Client: The target is the S1 motif domain of small ribosomal subunit protein bS1 from Neisseria meningitidis serogroup B.

Target sequence: GSLVKGSVKSVDAKGAVIALSDEVEGYLPASEFAADRVEDLTTKLKEGDEVEAVIVTVDRKNRSIKLSVK

Starting antibody Fv: VH: QVQLKESGPGLVQPSQTLSLTCTVSGFSLTDDGVNWVRQATGRGLEWMGGVDDDGDTDYNSALKSRLTITRDTSKSQVFLKMHSLQSEDTATYYCARVVRGGILPNYAMDAWGQGTTVTVSS VL: DIQMTQSPASLSASLGETVTIECRASEDISFGLAWYQQKPGKSPQLLIYNFDDLHTGVPSRFSGSGSGTQYSLKINSLQSEDVASYFCQHGDSTSFTFGGGTKLELK

A model of the two together, with the target as the first chain:
């Protein structure tokens, strides 16, 4: 549940990859961006945007971090 | 056009080692990974393992002790070797190309070989 | 490891009906879910990836939905060529898990 800041590295309709540091990335599913469903996340975010999000899941086996803006 | 084709013996004896080859075309093994999936007659699909575009391998924990997957990128071939065969290993064996479904780390298999049937007789 | 539980195991439906196949994950999945169709005697073919994206060439009568642990494949206006077994699949960079499958037959 930690609050983190990062920048959008890439984005498509279903999600974004957020650079949290030089070697750490998180991912933000479109379903975790807002309470209402976002059908195309590219209408809300673009590469380079700063994002503040909460860490929902850390999967150390797969070295992946799931984020949520909600 | 992406194609995968499995080849190997159709009949093997118990306790022997299975060796299968997946020959691919239409993509480079350095660009996309390949999984092995098997299916006993009338049963579901079982992921066995795979090799990714970097050459790293991962295996189903139930099979890991007797399963080795390797590749030869210059020949566009992926190999499966499984020791200590038993009758429960009778199945159709598929190889399939692994693709990432978008920028998120989700993976699917978008091209499958026709499969090769392996019977383990007593 | 994530387990995928698929229901029903089999179903029969009439041409033109809408059918829904369910897939439940043992925990929230962070990635997309895929669905495969396997016609009798054939290899599996990808239908849907990334939750609800149709694979190239798949008819729009197929759709995917769900979130968290609950996911569905919906077939609108069932056609005879839809007789097949259907499998859901979760996959990350290190492991893949299939549901047990659903065999769909015509009445």
């Amino acid at each position: 549940g930690s609050l983190v800041k990062g920048s959008v590295k890439s984005v498509d309709a279903k999600g974004a990859v957020i650079a949290l540091s030089d070697e750490v990335e998180g991912y933000l599913p479109a379903s975790e961006f807002a309470a209402d469903r976002v059908e195309d996340l590219t209408t809300k975010l673009k590469e380079g945007d700063e994002v503040e999000a909460v860490i929902v899941t850390v999967d150390r086996k797969n070295r992946s971090i799931k984020l949520s803006v909600k | 056009q992406v194609q995968l084709k499995e080849s190997g013996p159709g009949l093997v004896q118990p306790s022997q080692t299975l060796s299968l080859t997946c020959t691919v075309s239409g993509f480079s093994l350095t660009d996309d990974g390949v999984n092995w999936v098997r299916q006993a007659t009338g049963r579901g699909l079982e992921w066995m393992g795979g090799v990714d575009d970097d050459g790293d391998t991962d295996y189903n924990s139930a099979l890991k002790s007797r399963l080795t997957i390797t590749r030869d990128t210059s020949k566009s071939q992926v190999f499966l070797k499984m020791h200590s065969l038993q009758s429960e290993d009778t199945a159709t064996y598929y190889c399939a190309r692994v693709v990432r479904g978008g920028i998120l780390p989700n993976y699917a298999m978008d091209a499958w070989g026709q499969g090769t049937t392996v019977t383990v007789s007593s | 490891d994530i387990q995928m539980t698929q229901s029903p195991a089999s179903l029969s439906a009439s041409l033109g009906e809408t059918v829904t196949i369910e897939c439940r994950a043992s925990e929230d999945i962070s990635f997309g879910l895929a669905w495969y169709q396997q016609k009798p005697g054939k290899s599996p073919q990808l239908l849907i990836y990334n939750f609800d994206d149709l694979h190239t060439g798949v008819p729009s009568r197929f759709s995917g939905s769900g979130s968290g642990t609950q996911y569905s494949l919906k077939i609108n206006s069932l056609q005879s060529e839809d007789v097949a077994s259907y499998f859901c699949q979760h996959g990350d960079s290190t492991s893949f898990t299939f549901g047990g499958g659903t065999k769909l037959e015509l009445k």

Consultant: All structures and binding changes here are computed predictions, not experimental observations.

Client: Numbering each chain sequentially, what does heavy Leu104Tyr do?

Consultant: It is predicted to impair binding. Leucine, in CDR-H3, rests against target Gly15 and Tyr27, whereas the tyrosine mutant cannot be placed reliably on the target. The larger, more polar side chain may not fit there.

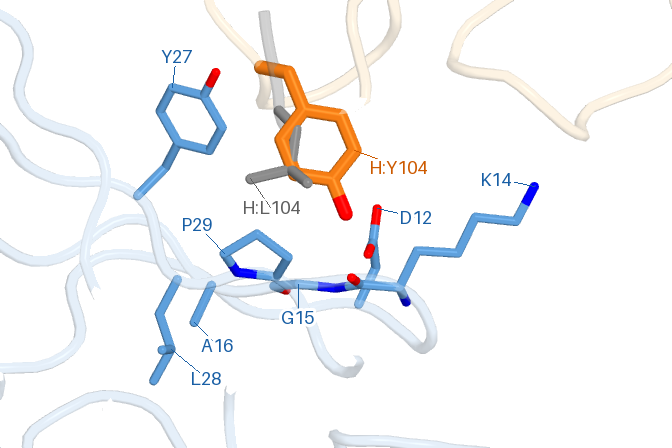
Heavy Leu104Tyr near target Gly15 and Tyr27, with the old side chain gray, the new one orange and target residues blue. Here and below, any dashes link polar atoms that lie close in one sampled model; only those that persist from model to model count as bonds in the text.

Client: And light Ser93Thr, in CDR-L3?

Consultant: Predicted binding is essentially unchanged. Serine only grazes target Asn62, while threonine lies against it and hydrogen bonds to both it and target Asp59. Those bonds may merely replace bonds to water. We keep the starting design.

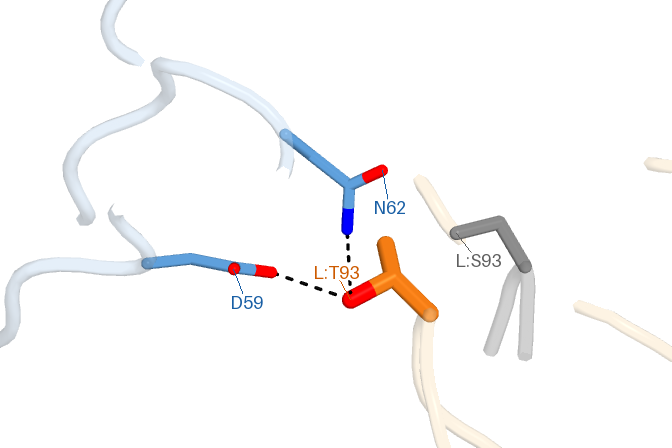
Light Ser93Thr with target Asp59 and Asn62.

Client: What about heavy Pro105Asn?

Consultant: That is predicted to impair binding severely. Proline sits against target Tyr27, and with asparagine the binding arrangement becomes uncertain. Proline probably both stiffens CDR-H3 and offers a nonpolar face to the aromatic ring.

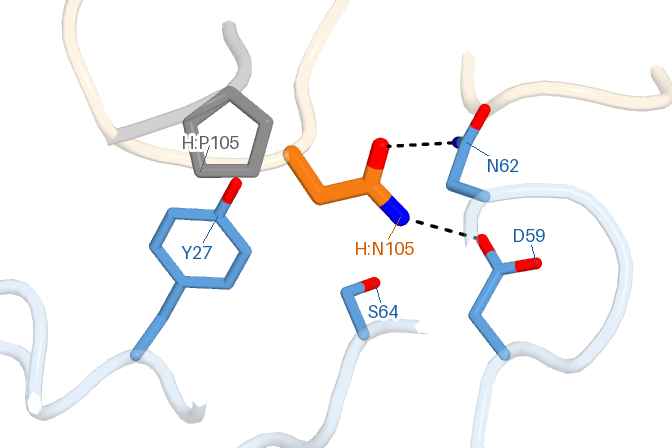
Heavy Pro105Asn near target Tyr27, Asp59, Asn62 and Ser64.

Client: How does heavy Asp32Tyr fare?

Consultant: It is predicted to improve binding and becomes the best design so far. Neither residue at this CDR-H1 position touches the target consistently. Elsewhere, light Phe31 gains contact with target Pro29 and Lys66, so the effect may be indirect, but the contacts do not show how.

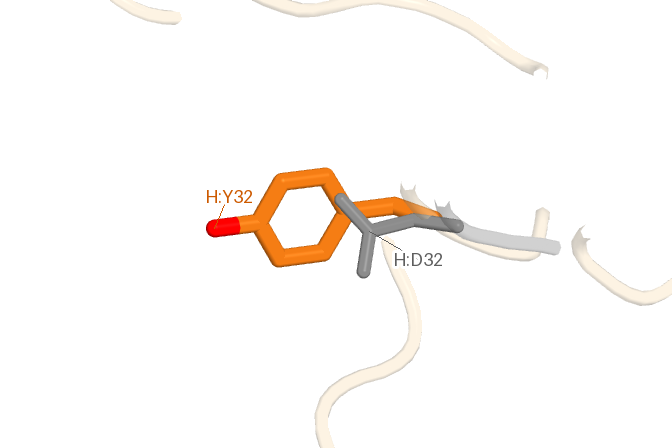
Heavy Asp32Tyr, with no target residue close enough to draw.

Client: On that design, what does light Ser93Asn do?

Consultant: It leaves predicted binding about the same, so it is not kept. In this background serine already hydrogen bonds to target Asn62. Asparagine nestles against that residue and forms hydrogen bonds involving both backbones, apparently an even trade.

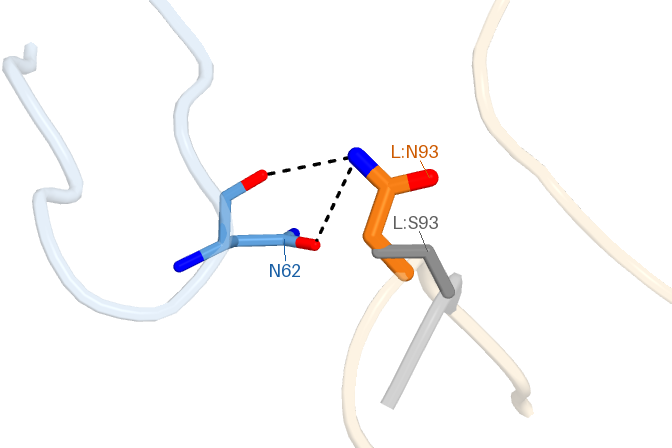
Light Ser93Asn with target Asn62.

Client: And heavy Leu104Pro?

Consultant: This mutation is predicted to impair binding greatly. Leucine now covers target Gly15, Tyr27 and Pro29, but the proline mutant has no dependable placement. Proline has less reach and restricts the backbone. Taken with the tyrosine result, this suggests the site suits leucine's particular size and shape.

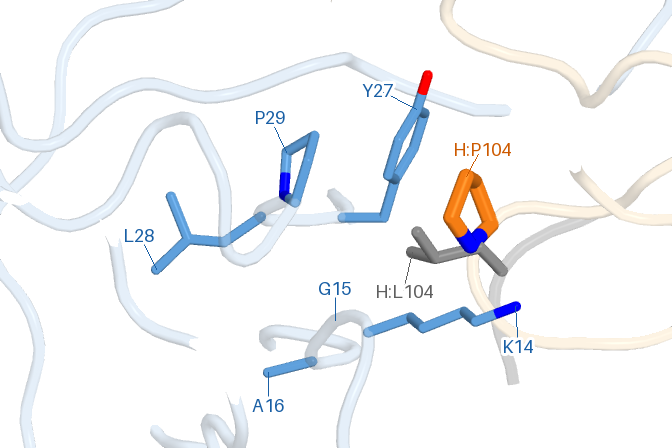
Heavy Leu104Pro near target Gly15, Tyr27 and Pro29.

Client: What happens with light Ser30Phe, in CDR-L1?

Consultant: It is predicted to improve binding, making it the best design so far. Serine touches and hydrogen bonds to target Lys66. Phenylalanine gives up that bond but spreads across target Pro29, Glu32, Val56 and Lys66, while light Phe31 loses Pro29. Even charged side chains have nonpolar stems, and covering this broader surface probably outweighs the lost bond.

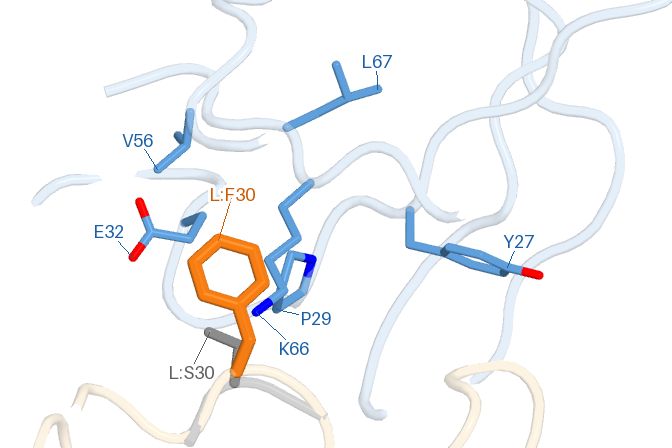
Light Ser30Phe with target Pro29, Glu32, Val56 and Lys66.

Client: How about light Phe31Gln + light Asn50Tyr?

Consultant: Together they are predicted to impair binding sharply. Beforehand, light Phe31 lies against target Tyr27 and Lys66, and the backbone of light Asn50, in CDR-L2, hydrogen bonds to target Lys14. The mutant's position on the target is unresolved. Losing the ring at light 31 is a plausible cause, but the two effects cannot be separated.

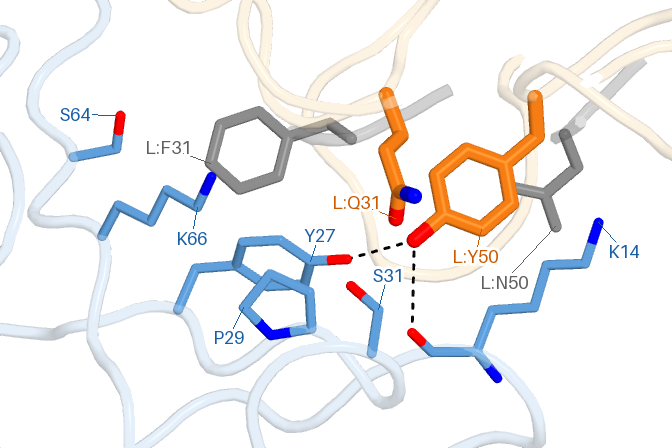
Light Phe31Gln + light Asn50Tyr near target Lys14, Tyr27 and Lys66.

Client: And light Thr94Asp?

Consultant: Predicted binding hardly moves, so the best design so far stands. Threonine contacts target Lys61 and hydrogen bonds to target Asn62. Aspartate keeps the hydrogen bond but sits near the like charge of target Asp59. Heavy Asp58 gains a salt bridge to target Lys61, while light Asp52 loses one to target Arg37. These changes may cancel.

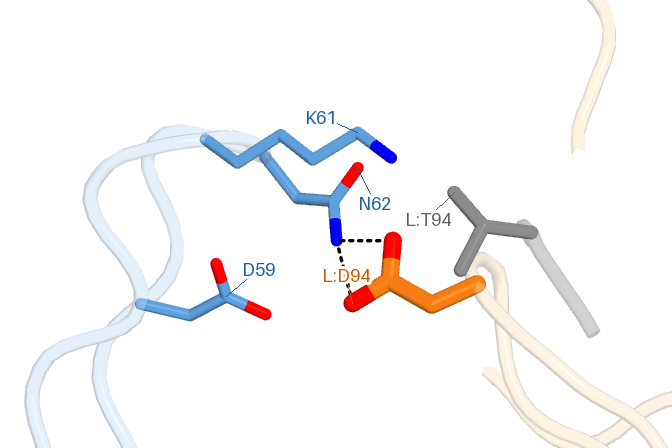
Light Thr94Asp with target Asp59, Lys61 and Asn62.

Client: What about light Ser93Gln + light Thr94Asp?

Consultant: The pair is predicted to improve binding and becomes the best design so far. Light Gln93 leans on target Asn62 in place of serine's hydrogen bond. Light Asp94 keeps threonine's bond to Asn62 and is again near target Asp59, but now forms a salt bridge with target Lys61, as does heavy Asp58. Since aspartate alone is neutral, glutamine seems to tip the balance, perhaps by helping position it. Glutamine's effect without aspartate is unknown.

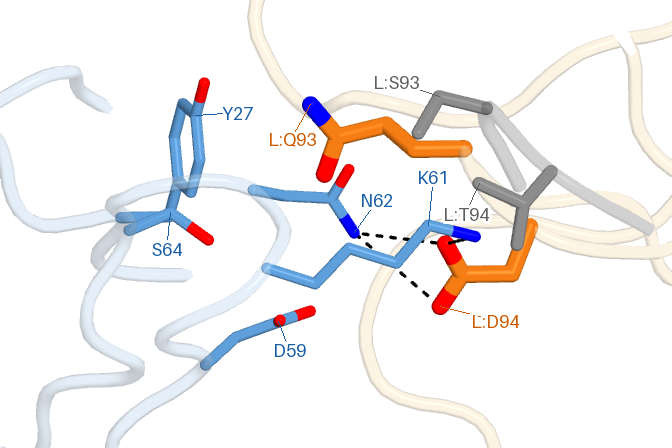
Light Ser93Gln + light Thr94Asp with target Asp59, Lys61 and Asn62.

Client: From there, what does light Gln93His do?

Consultant: Histidine is predicted to impair binding. It touches target Asn62 just as glutamine does, and light Phe30 even picks up target Val56, so the contacts do not explain the decline.

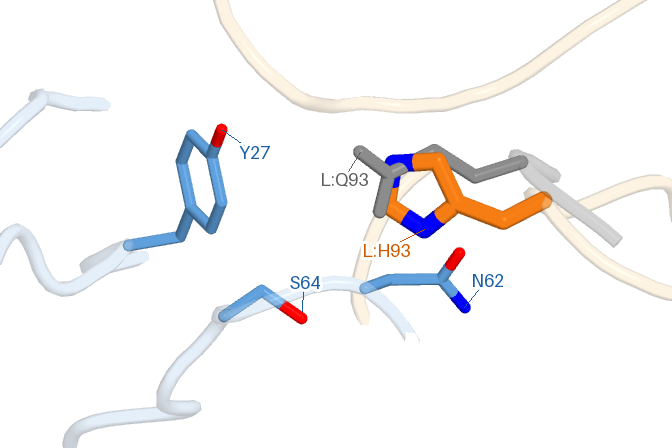
Light Gln93His near target Tyr27, Asn62 and Ser64.

Client: And light Phe30Tyr + light Phe51Leu?

Consultant: This combination is predicted to impair binding. Tyrosine keeps phenylalanine's contacts with target Pro29, Glu32 and Lys66. Leucine, in CDR-L2, settles against target Lys14, which light Phe51 only brushes. Heavy Leu104 and light Phe31 also gain Lys14, but Phe31 leaves target Tyr27 and Lys66, and light Asp28 approaches the like charge of target Glu32. That rearrangement may be the cost, though neither mutation can be singled out.

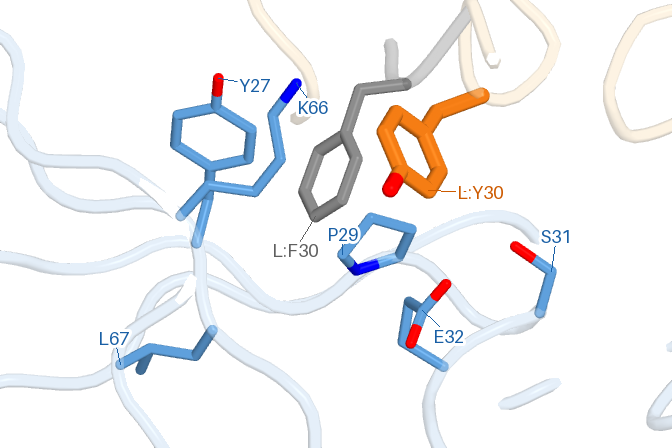
Light Phe30Tyr near target Pro29, Glu32 and Lys66.

Client: What does heavy Pro105Leu give?

Consultant: It is predicted to impair binding heavily. Leucine still meets target Tyr27, and light Asn50 gains contact with target Lys14, so lost contacts are not the explanation. With polar asparagine and nonpolar leucine both faring poorly, I infer that proline matters for its compact ring or its hold on the loop's shape.

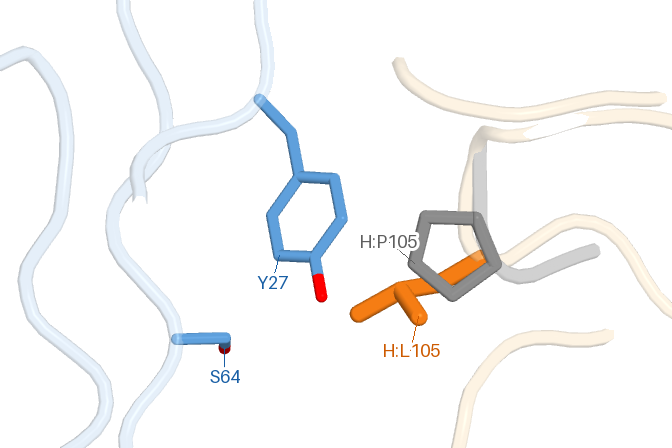
Heavy Pro105Leu with target Tyr27 and Ser64.

Client: How about light Phe30Val + light Phe31Trp?

Consultant: These are predicted to impair binding. Valine retains target Pro29 and Lys66 but no longer reaches Glu32, while tryptophan keeps phenylalanine's partners, target Tyr27 and Lys66. Reduced coverage at light 30 or extra bulk at light 31 could be responsible.

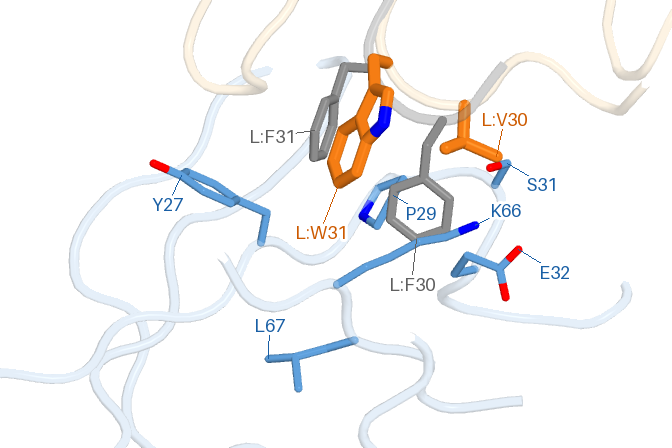
Light Phe30Val + light Phe31Trp with target Tyr27, Pro29, Glu32 and Lys66.

Client: And light Phe31Val alone?

Consultant: It is predicted to impair binding by a wide margin. Phenylalanine spans target Tyr27 and Lys66, whereas valine makes no lasting contact with the target. Being nonpolar appears insufficient without the ring's reach and flat face.

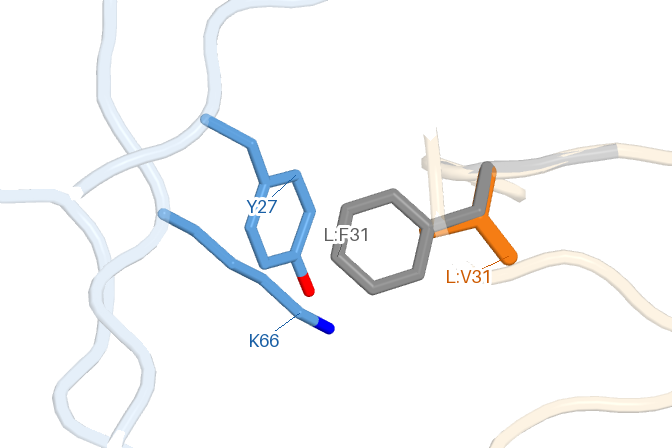
Light Phe31Val near target Tyr27 and Lys66.

Client: What about light Phe30Ser?

Consultant: Returning to serine is predicted to impair binding. It touches target Pro29 and restores the hydrogen bond to target Lys66, but gives up the ring's packing against Glu32 and Lys66. Heavy Ile103, light Phe31 and light Asp94 gain contact with target Gly15, Pro29 and Lys61 respectively, apparently without compensating. This again favors phenylalanine's broad coverage.

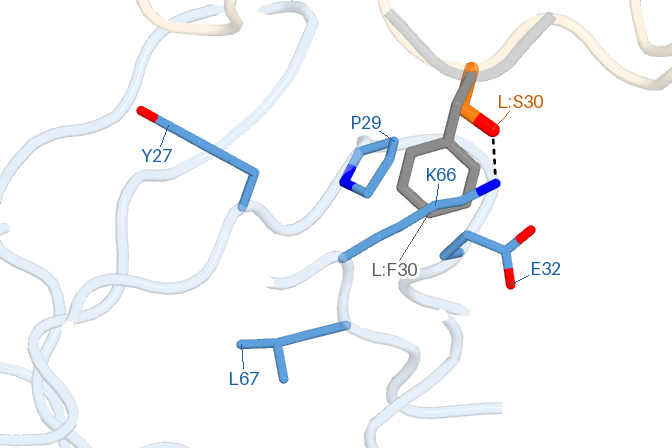
Light Phe30Ser with target Pro29, Glu32 and Lys66.

Client: And light Gln93Ile?

Consultant: Isoleucine is predicted to impair binding. It still contacts target Asn62, but neighboring light Asp94 loses its hydrogen bond to that residue, along with its unfavorable closeness to target Asp59. The branched side chain may disturb how the loop sits.

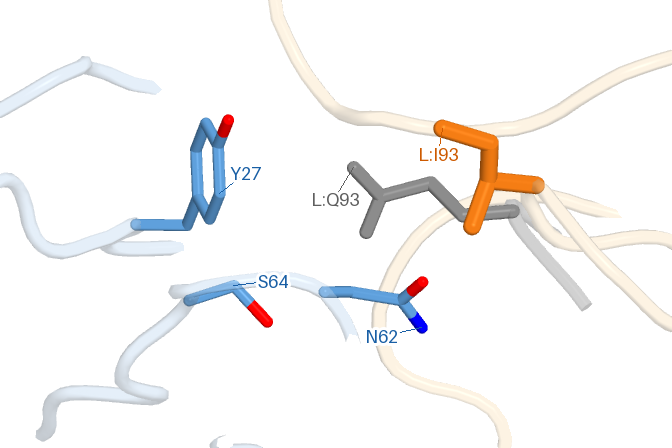
Light Gln93Ile near target Tyr27, Asn62 and Ser64.

Client: Which design is best overall?

Consultant: The one carrying heavy Asp32Tyr + light Ser30Phe + light Ser93Gln + light Thr94Asp. It is predicted to improve binding greatly over the start, and its interface is modelled with confidence.

Final design: VH: QVQLKESGPGLVQPSQTLSLTCTVSGFSLTDYGVNWVRQATGRGLEWMGGVDDDGDTDYNSALKSRLTITRDTSKSQVFLKMHSLQSEDTATYYCARVVRGGILPNYAMDAWGQGTTVTVSS VL: DIQMTQSPASLSASLGETVTIECRASEDIFFGLAWYQQKPGKSPQLLIYNFDDLHTGVPSRFSGSGSGTQYSLKINSLQSEDVASYFCQHGDQDSFTFGGGTKLELK

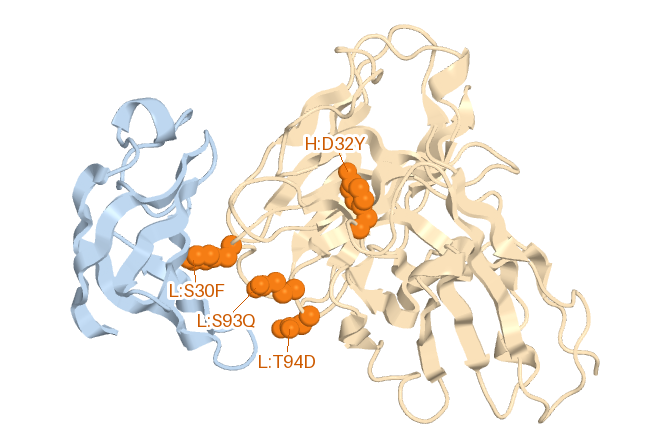
The final complex, with the target pale blue, the binder pale orange and side chains differing from the start as orange spheres.

Client: So what does this target want from a binder?

Consultant: The predictions favor closely fitted nonpolar side chains around target Tyr27, Pro29 and Lys66: leucine at heavy 104, proline at heavy 105, and phenylalanine at light 30 and 31. Heavy Ile103, never varied, covers target Ser10, Val11, Asp12, Ala16 and Val17, and its backbone hydrogen bonds to Asp12.

Around that core, they favor acidic partners for the target's lysines: light Asp52 and Asp53 for Lys14, and heavy Asp58 and light Asp94 for Lys61. Light Asp94 helps in combination with light Gln93, both engaging target Asn62. Tyrosine is preferred to aspartate at heavy 32, despite making no steady contact.

They disfavor replacing heavy Leu104 or Pro105, shrinking either of those phenylalanines, and putting histidine or isoleucine at light 93. Extra hydrogen bonds at light 93 bring no predicted gain by themselves.